Biochemist: The target is a MarR family winged helix-turn-helix transcriptional regulator from an unclassified Streptomyces.

Target sequence: MVGPLYRRALRKVEQGEAVEGASVGVRSVLDLLRRKGDLTVPQLSRIQALSRQFVQRMVNDAVAHGWVETLPNPAHQRSSLIRITDEGRTLIATVLDREHTLNREVGGDLTDAEVRGCVRVLTEMLRTFDHVDVDD

Starting binder sequence: SSSSASNLRMFKIMYSILEILEPKVEESLEEARRRGASPEEIERLEQLLAEINSLKARVERMIAELQ

A model of the two together, with the target as the first chain:
Amino acid sequence: MVGPLYRRALRKVEQGEAVEGASVGVRSVLDLLRRKGDLTVPQLSRIQALSRQFVQRMVNDAVAHGWVETLPNPAHQRSSLIRITDEGRTLIATVLDREHTLNREVGGDLTDAEVRGCVRVLTEMLRTFDHVDVDD
Amino acid sequence: SSSSASNLRMFKIMYSILEILEPKVEESLEEARRRGASPEEIERLEQLLAEINSLKARVERMIAELQ
Repeated sequence: MVGPLYRRALRKVEQGEAVEGASVGVRSVLDLLRRKGDLTVPQLSRIQALSRQFVQRMVNDAVAHGWVETLPNPAHQRSSLIRITDEGRTLIATVLDREHTLNREVGGDLTDAEVRGCVRVLTEMLRTFDHVDVDD
Repeated sequence: SSSSASNLRMFKIMYSILEILEPKVEESLEEARRRGASPEEIERLEQLLAEINSLKARVERMIAELQ
């Protein structure tokens, strides 16, 4: 189970890297905007639990590619609303359809026990990095 | 550096694994609700999904700090 899952996850990452122009962070922004409508950078930052600086970089990249646009915010003049464009909708729809198919193929036969085991392993791996990054 | 690039790749793989696990738990939770599973089973699955979402947020933050 672990060996095949790892190889499939690695292949998924490599495929995402080969399909440049839409990083994981940019895709997450597009998916949120598609589902929830127009949002500000602070709202995206809170929903994603990511820094405003990182979210701003992802939005700027998406604007440069024409996947989102900025609009005046009638509730707050200092915070722009971010709106997904038709081009952005097409991109994220294609990406999500492909990822849905891949995720079903890779994870379709996992049991609840195997899922819990994977979560435990990932938690332990992150604890190692927390000690290096957080204790200081 | 090579250590930073290696960590970035590892975090991306972790994120991809979590993306595979999340819909599986969501399906399990939906099925459990549909068949009227015990409150204990529902809560266990809800907690597992919450753990996955928490890990996704942590891993995404690590990726952001390395990019």

Structural biologist: All the structures here come from models, and the effects on binding are predicted from those interfaces rather than measured.

Biochemist: Will M14V+E19V let the binder engage the target more strongly?

Structural biologist: No, about as strongly, by prediction. In the binder's first helix, M14 reaches target L122, M125 and L126, while the shorter valine reaches only L122. V19 gives up a salt bridge to target K12, but replaces a like-charge encounter with target E99 with a nonpolar contact. Gains and losses may cancel, and neither mutation is kept.

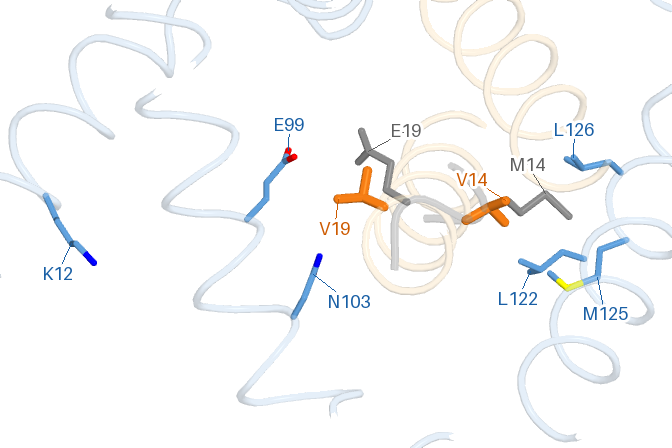
M14V+E19V near target K12, E99, L122, M125 and L126, with old side chains gray, new ones orange and target residues blue. These views use one predicted model apiece and draw its polar contacts as dashes; the description keeps to bonds found in a majority of the models.

Biochemist: My colleague thinks the E60M mutant binds more poorly than the parent sequence. Is that so?

Structural biologist: No, it is predicted to bind more strongly. In the second helix, E60 touches target L50, whereas methionine also reaches V24, G25 and F54. A flexible, uncharged chain probably suits this greasy patch better than a carboxylate does. E60M enters the parent sequence.

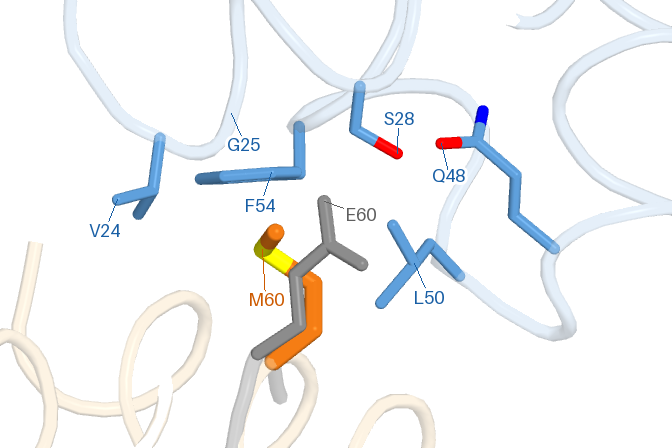
E60M with target V24, G25, L50 and F54.

Biochemist: Does P23V+E65A weaken the hold on the target?

Structural biologist: No, the modelled hold becomes firmer. Binder P23 has no lasting target contact, but valine nestles against target H100, N103 and R104. Removing a proline may also steady the first helix. Position 65 makes no stable contact with either side chain, so P23V is the likelier contributor, though it isn't tested alone. Both are carried forward.

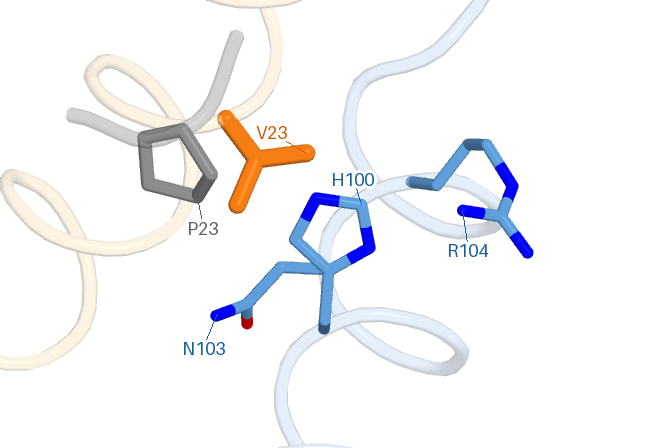
P23V with target H100, N103 and R104.

Biochemist: Relative to that new parent sequence, is L18N+R58Q a tighter or a looser binder?

Structural biologist: Neither; predicted affinity is about the same. Binder L18 rests against target L122, which asparagine only grazes, while Q58 preserves arginine's contact with target L126. Binder L55 picks up L122, perhaps compensating. The parent sequence stays.

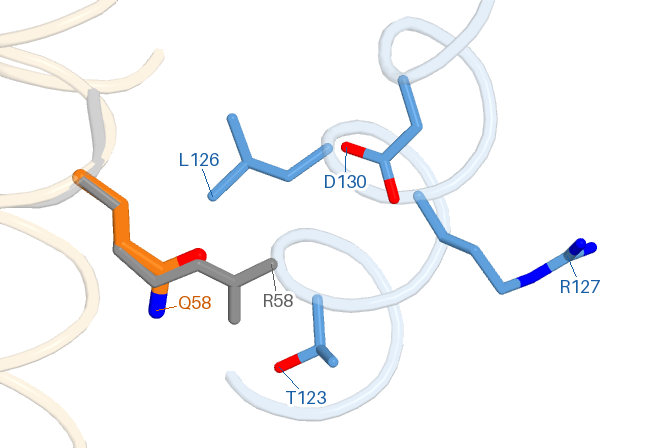
R58Q with target T123, L126, R127 and D130.

Biochemist: How does I20V+R58K alter recognition of the target?

Structural biologist: Predicted recognition is essentially unchanged. Binder V20 retains target N103 and V106 but loses isoleucine's contacts with L5, A9 and K12. K58 still lies against target L126 and forms a salt bridge with D130. The pair brings no net gain and is dropped.

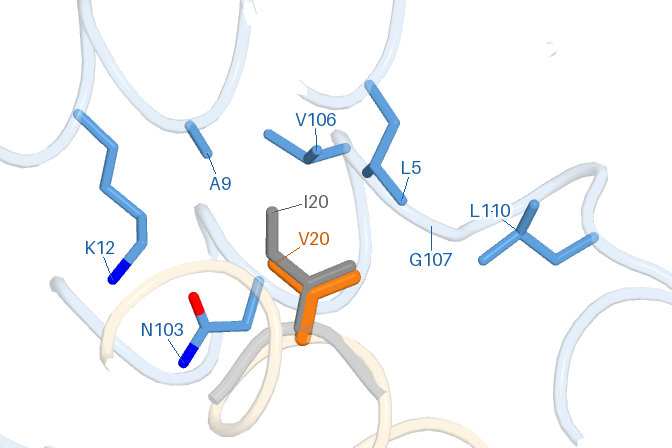
I20V with target L5, A9, K12, N103 and V106.

Biochemist: Is E19I+E51L harmful or helpful?

Structural biologist: Harmful, the models suggest. Binder I19 loses the salt bridge to target K12 and only skims R27, E99 and N103, while binder S16 loses its contacts with target A9 and K12. In the second helix, L51 sits more closely against target V119 than glutamate does. The lost polar contacts may matter, but the earlier mutant with valine at 19 also lacks that bridge and is tolerated, so the cause is uncertain. Neither mutation is kept.

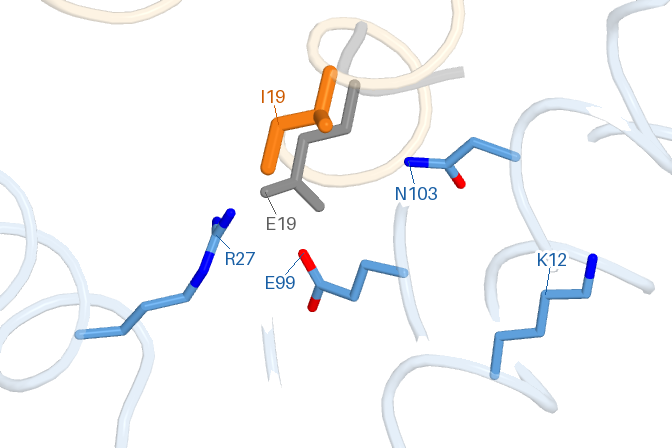
E19I with target K12, R27, E99 and N103.

Biochemist: Will R9L+L48F strengthen binding?

Structural biologist: No, it is expected to be about as strong. Binder R9 only brushes target L10 and E14, and leucine makes fuller contact with L10. F48 meets the same target residues as L48, namely V115, R116 and V119, so the larger ring finds no new partner. The parent sequence is retained.

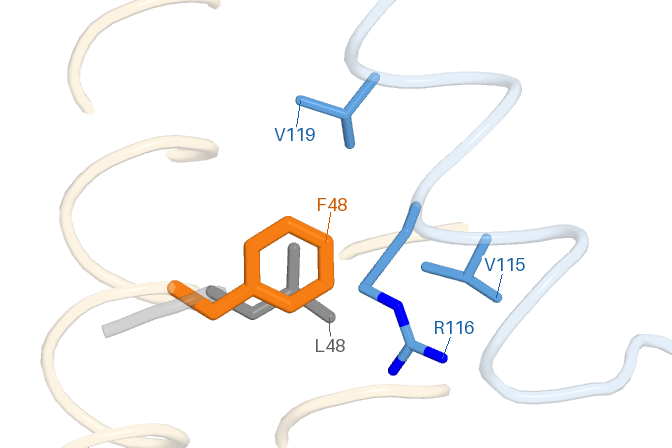
L48F with target V115, R116 and V119.

Biochemist: Is my colleague right that M14L+E27K binds more poorly than the parent sequence?

Structural biologist: Yes, far more poorly in the predictions. Binder L14 makes only glancing contact with target L122, M125 and L126. Binder E27 lies along target R104 and forms a salt bridge with it, and lysine loses both interactions. Since the earlier mutant with valine at 14 is tolerated, I suspect the charge reversal beside that arginine, although the mutations aren't separated. Both are discarded.

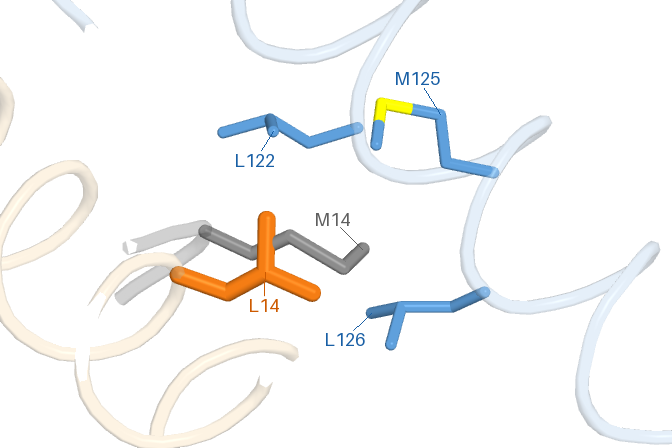
M14L with target L122, M125 and L126.

Biochemist: Does M14A+R58M reduce the hold on the target?

Structural biologist: No, the computed hold is much the same. Alanine gives up nearly all of binder M14's contacts, leaving a light touch on target L122, which binder I17 now meets. M58 keeps arginine's contact with target L126. Position 14 seems not to need a large side chain, which strengthens my suspicion of E27K. The parent sequence stays.

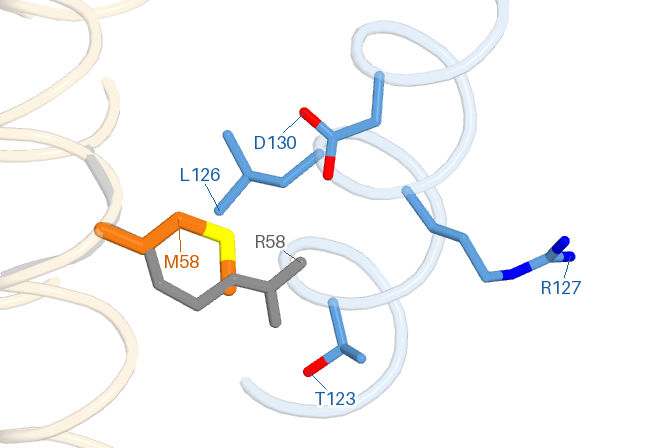
R58M with target T123, L126, R127 and D130.

Biochemist: Is the N7R mutant tighter or looser than the parent sequence?

Structural biologist: Neither, as modelled. Near the start of the first helix, arginine reaches target F129, which asparagine scarcely meets. Binder F11 meanwhile loses target L126, possibly offsetting that gain. N7R isn't kept.

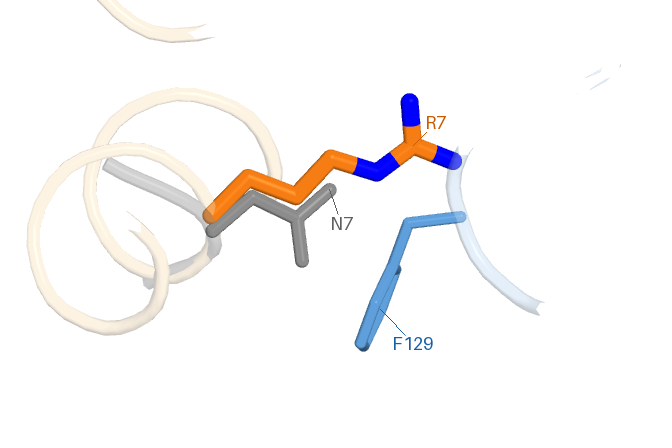
N7R with target F129.

Biochemist: What does L21V+S28Q do to recognition?

Structural biologist: It leaves predicted recognition about level. Binder L21 fits against target V115 and C118, which the shorter valine only skims, and binder K24 loses its contacts with target L110. Serine and glutamine at 28 both lie at the fringe of target D112. The contacts don't explain why these losses cost so little. Neither mutation is adopted.

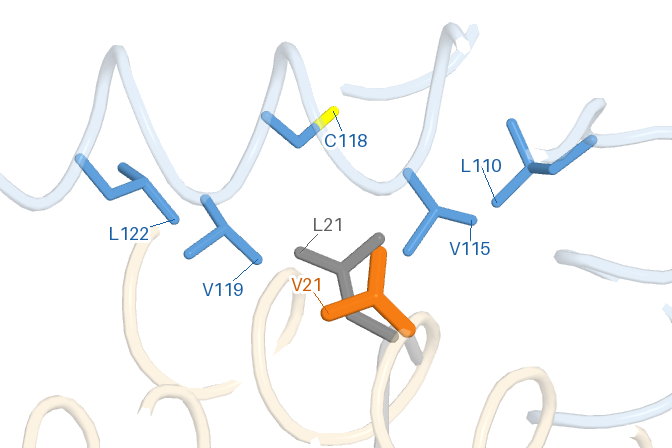
L21V with target L110, V115 and C118.

Biochemist: Does I13F+R61Q help or harm?

Structural biologist: It is predicted to harm. Binder I13 sits against target Y6 and L10; phenylalanine keeps Y6 but trades L10 for A9. Q61 retains arginine's contact with target L50. Farther along the first helix, contacts with target K12, R104 and L110 disappear, so the bulky ring may displace that helix, though R61Q could contribute. The pair is dropped.

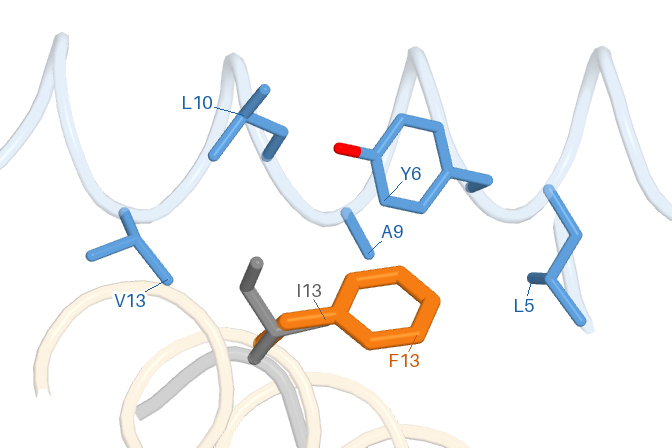
I13F with target Y6, A9 and L10.

Biochemist: Will I20V on its own make the binder engage more strongly?

Structural biologist: No, the prediction is about level. Valine again keeps target N103 and V106 and loses L5, A9 and K12, so isoleucine's extra reach seems dispensable. This also suggests that R58K does little in the earlier pair. I20 stays.

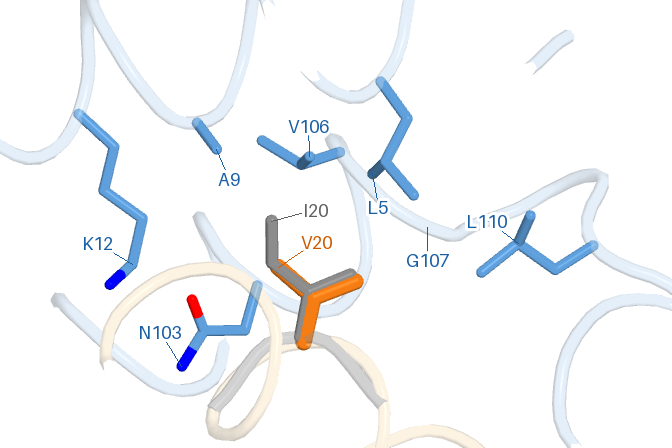
I20V with target L5, A9, K12, N103 and V106.

Biochemist: My colleague expects S16K+K24R to bind more poorly than the parent sequence. Do you agree?

Structural biologist: No, predicted binding is stronger. Binder S16 hydrogen-bonds to target K12 and the backbone of A9. Lysine instead lies against target V13, forms a salt bridge with E99 and hydrogen-bonds to N103. R24, like K24, hydrogen-bonds to the backbone of target L110, but touches G108 without lysine's hydrogen bond there. Binder E19 loses its bridge to target K12. Pairing with E99 is a plausible source of the gain, though neither mutation is isolated. Both join the parent sequence.

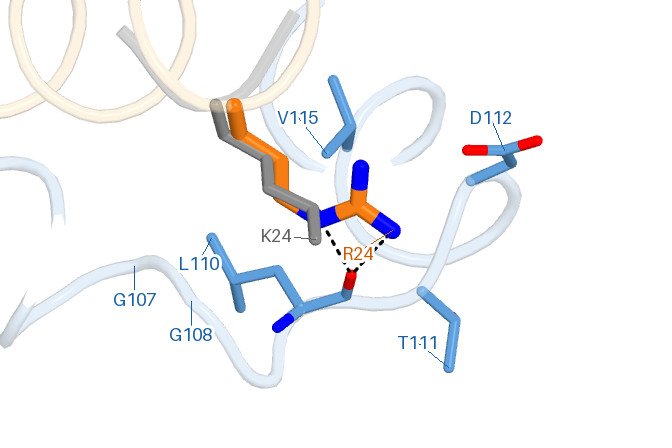
K24R with target G107, G108 and L110.

Biochemist: Does N7L+E43R loosen the hold on the target?

Structural biologist: No, the modelled hold is about the same. Binder L7 makes closer contact with target F129 than asparagine does, as arginine does too, again without evident benefit. Position 43, in the second helix, has no persistent target contact with either charge. Neither mutation is kept.

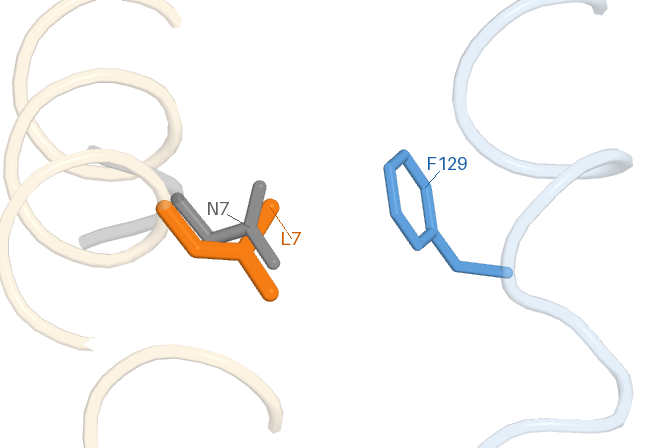
N7L with target F129.

Biochemist: And is N7L+E19Q tighter or looser than the parent sequence?

Structural biologist: Looser, by prediction. Binder L7 again meets target F129. Q19 removes the like-charge pairing with target E99 and only brushes E99 and N103, but binder K16 loses its salt bridge to E99. Because N7L is tolerated in the previous mutant, E19Q is the likelier cause. Perhaps E19 helps position K16, a role it couldn't have when valine is tried before that lysine is present. The parent sequence stands.

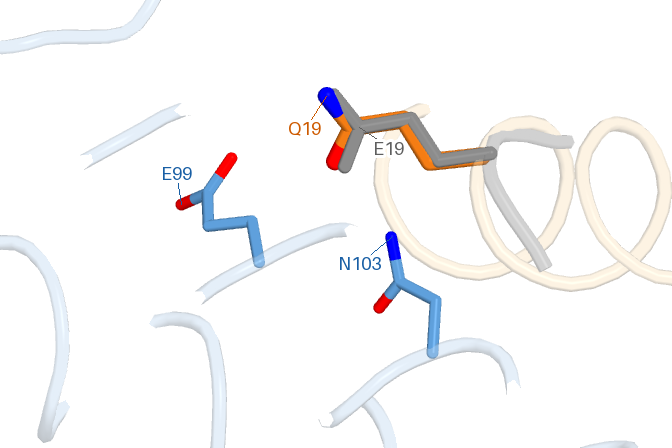
E19Q with target E99 and N103.

Biochemist: How does K16I+L21Q change recognition?

Structural biologist: Predicted recognition worsens greatly. Binder I16 touches target V13 and V24, but cannot supply lysine's salt bridge to E99 or hydrogen bond to N103. Q21 keeps target V115 and loses C118, putting a polar amide in a nonpolar spot. Between them, binder I20 loses target N103 and V106. Either mutation or both could be responsible, and neither is kept.

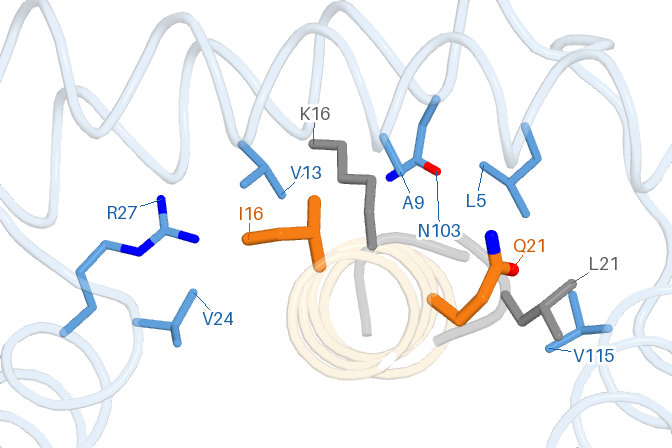
K16I+L21Q with target V13, V24, N103 and V115.

Biochemist: Which design is best overall?

Structural biologist: The one carrying S16K+P23V+K24R+E60M+E65A. It is predicted to bind far better than the starting binder, with a confidently modelled interface.

Final binder sequence: SSSSASNLRMFKIMYKILEILEVRVEESLEEARRRGASPEEIERLEQLLAEINSLKARVMRMIAALQ

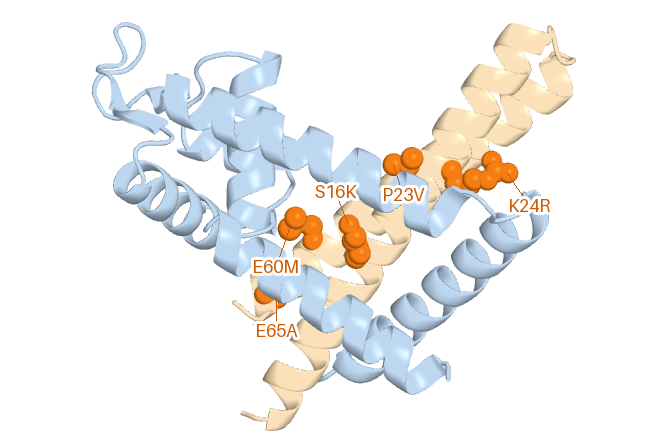
The final complex, with the target pale blue, the binder pale orange and side chains that differ from the start as orange spheres.

Biochemist: So what does this target want from a binder?

Structural biologist: The predictions favor two helices with a broad nonpolar face and well-placed charges. The clearest single gain is methionine at binder position 60, against target V24 and L50. Binder M10, F11, L55 and V59 cover the target stretch from T123 to F129, while I13 meets Y6 and L10, and L21 meets V115 and C118.

Along the first helix, the models favor valine at 23 against target H100, N103 and R104, lysine at 16 for E99 and N103, arginine or possibly lysine at 24 for the L110 backbone, and glutamate at 27 for R104. Keeping glutamate at 19 alongside K16 also looks preferable, despite its nearness to target E99. These preferences are inferred from paired mutations.

Binder positions 7, 14, 20 and 58 appear fairly tolerant, and extra bulk at 48 brings no evident gain. With the same caution about pairs, the predictions argue against a positive charge at 27, an aromatic ring at 13, and combining a nonpolar residue at 16 with a polar one at 21.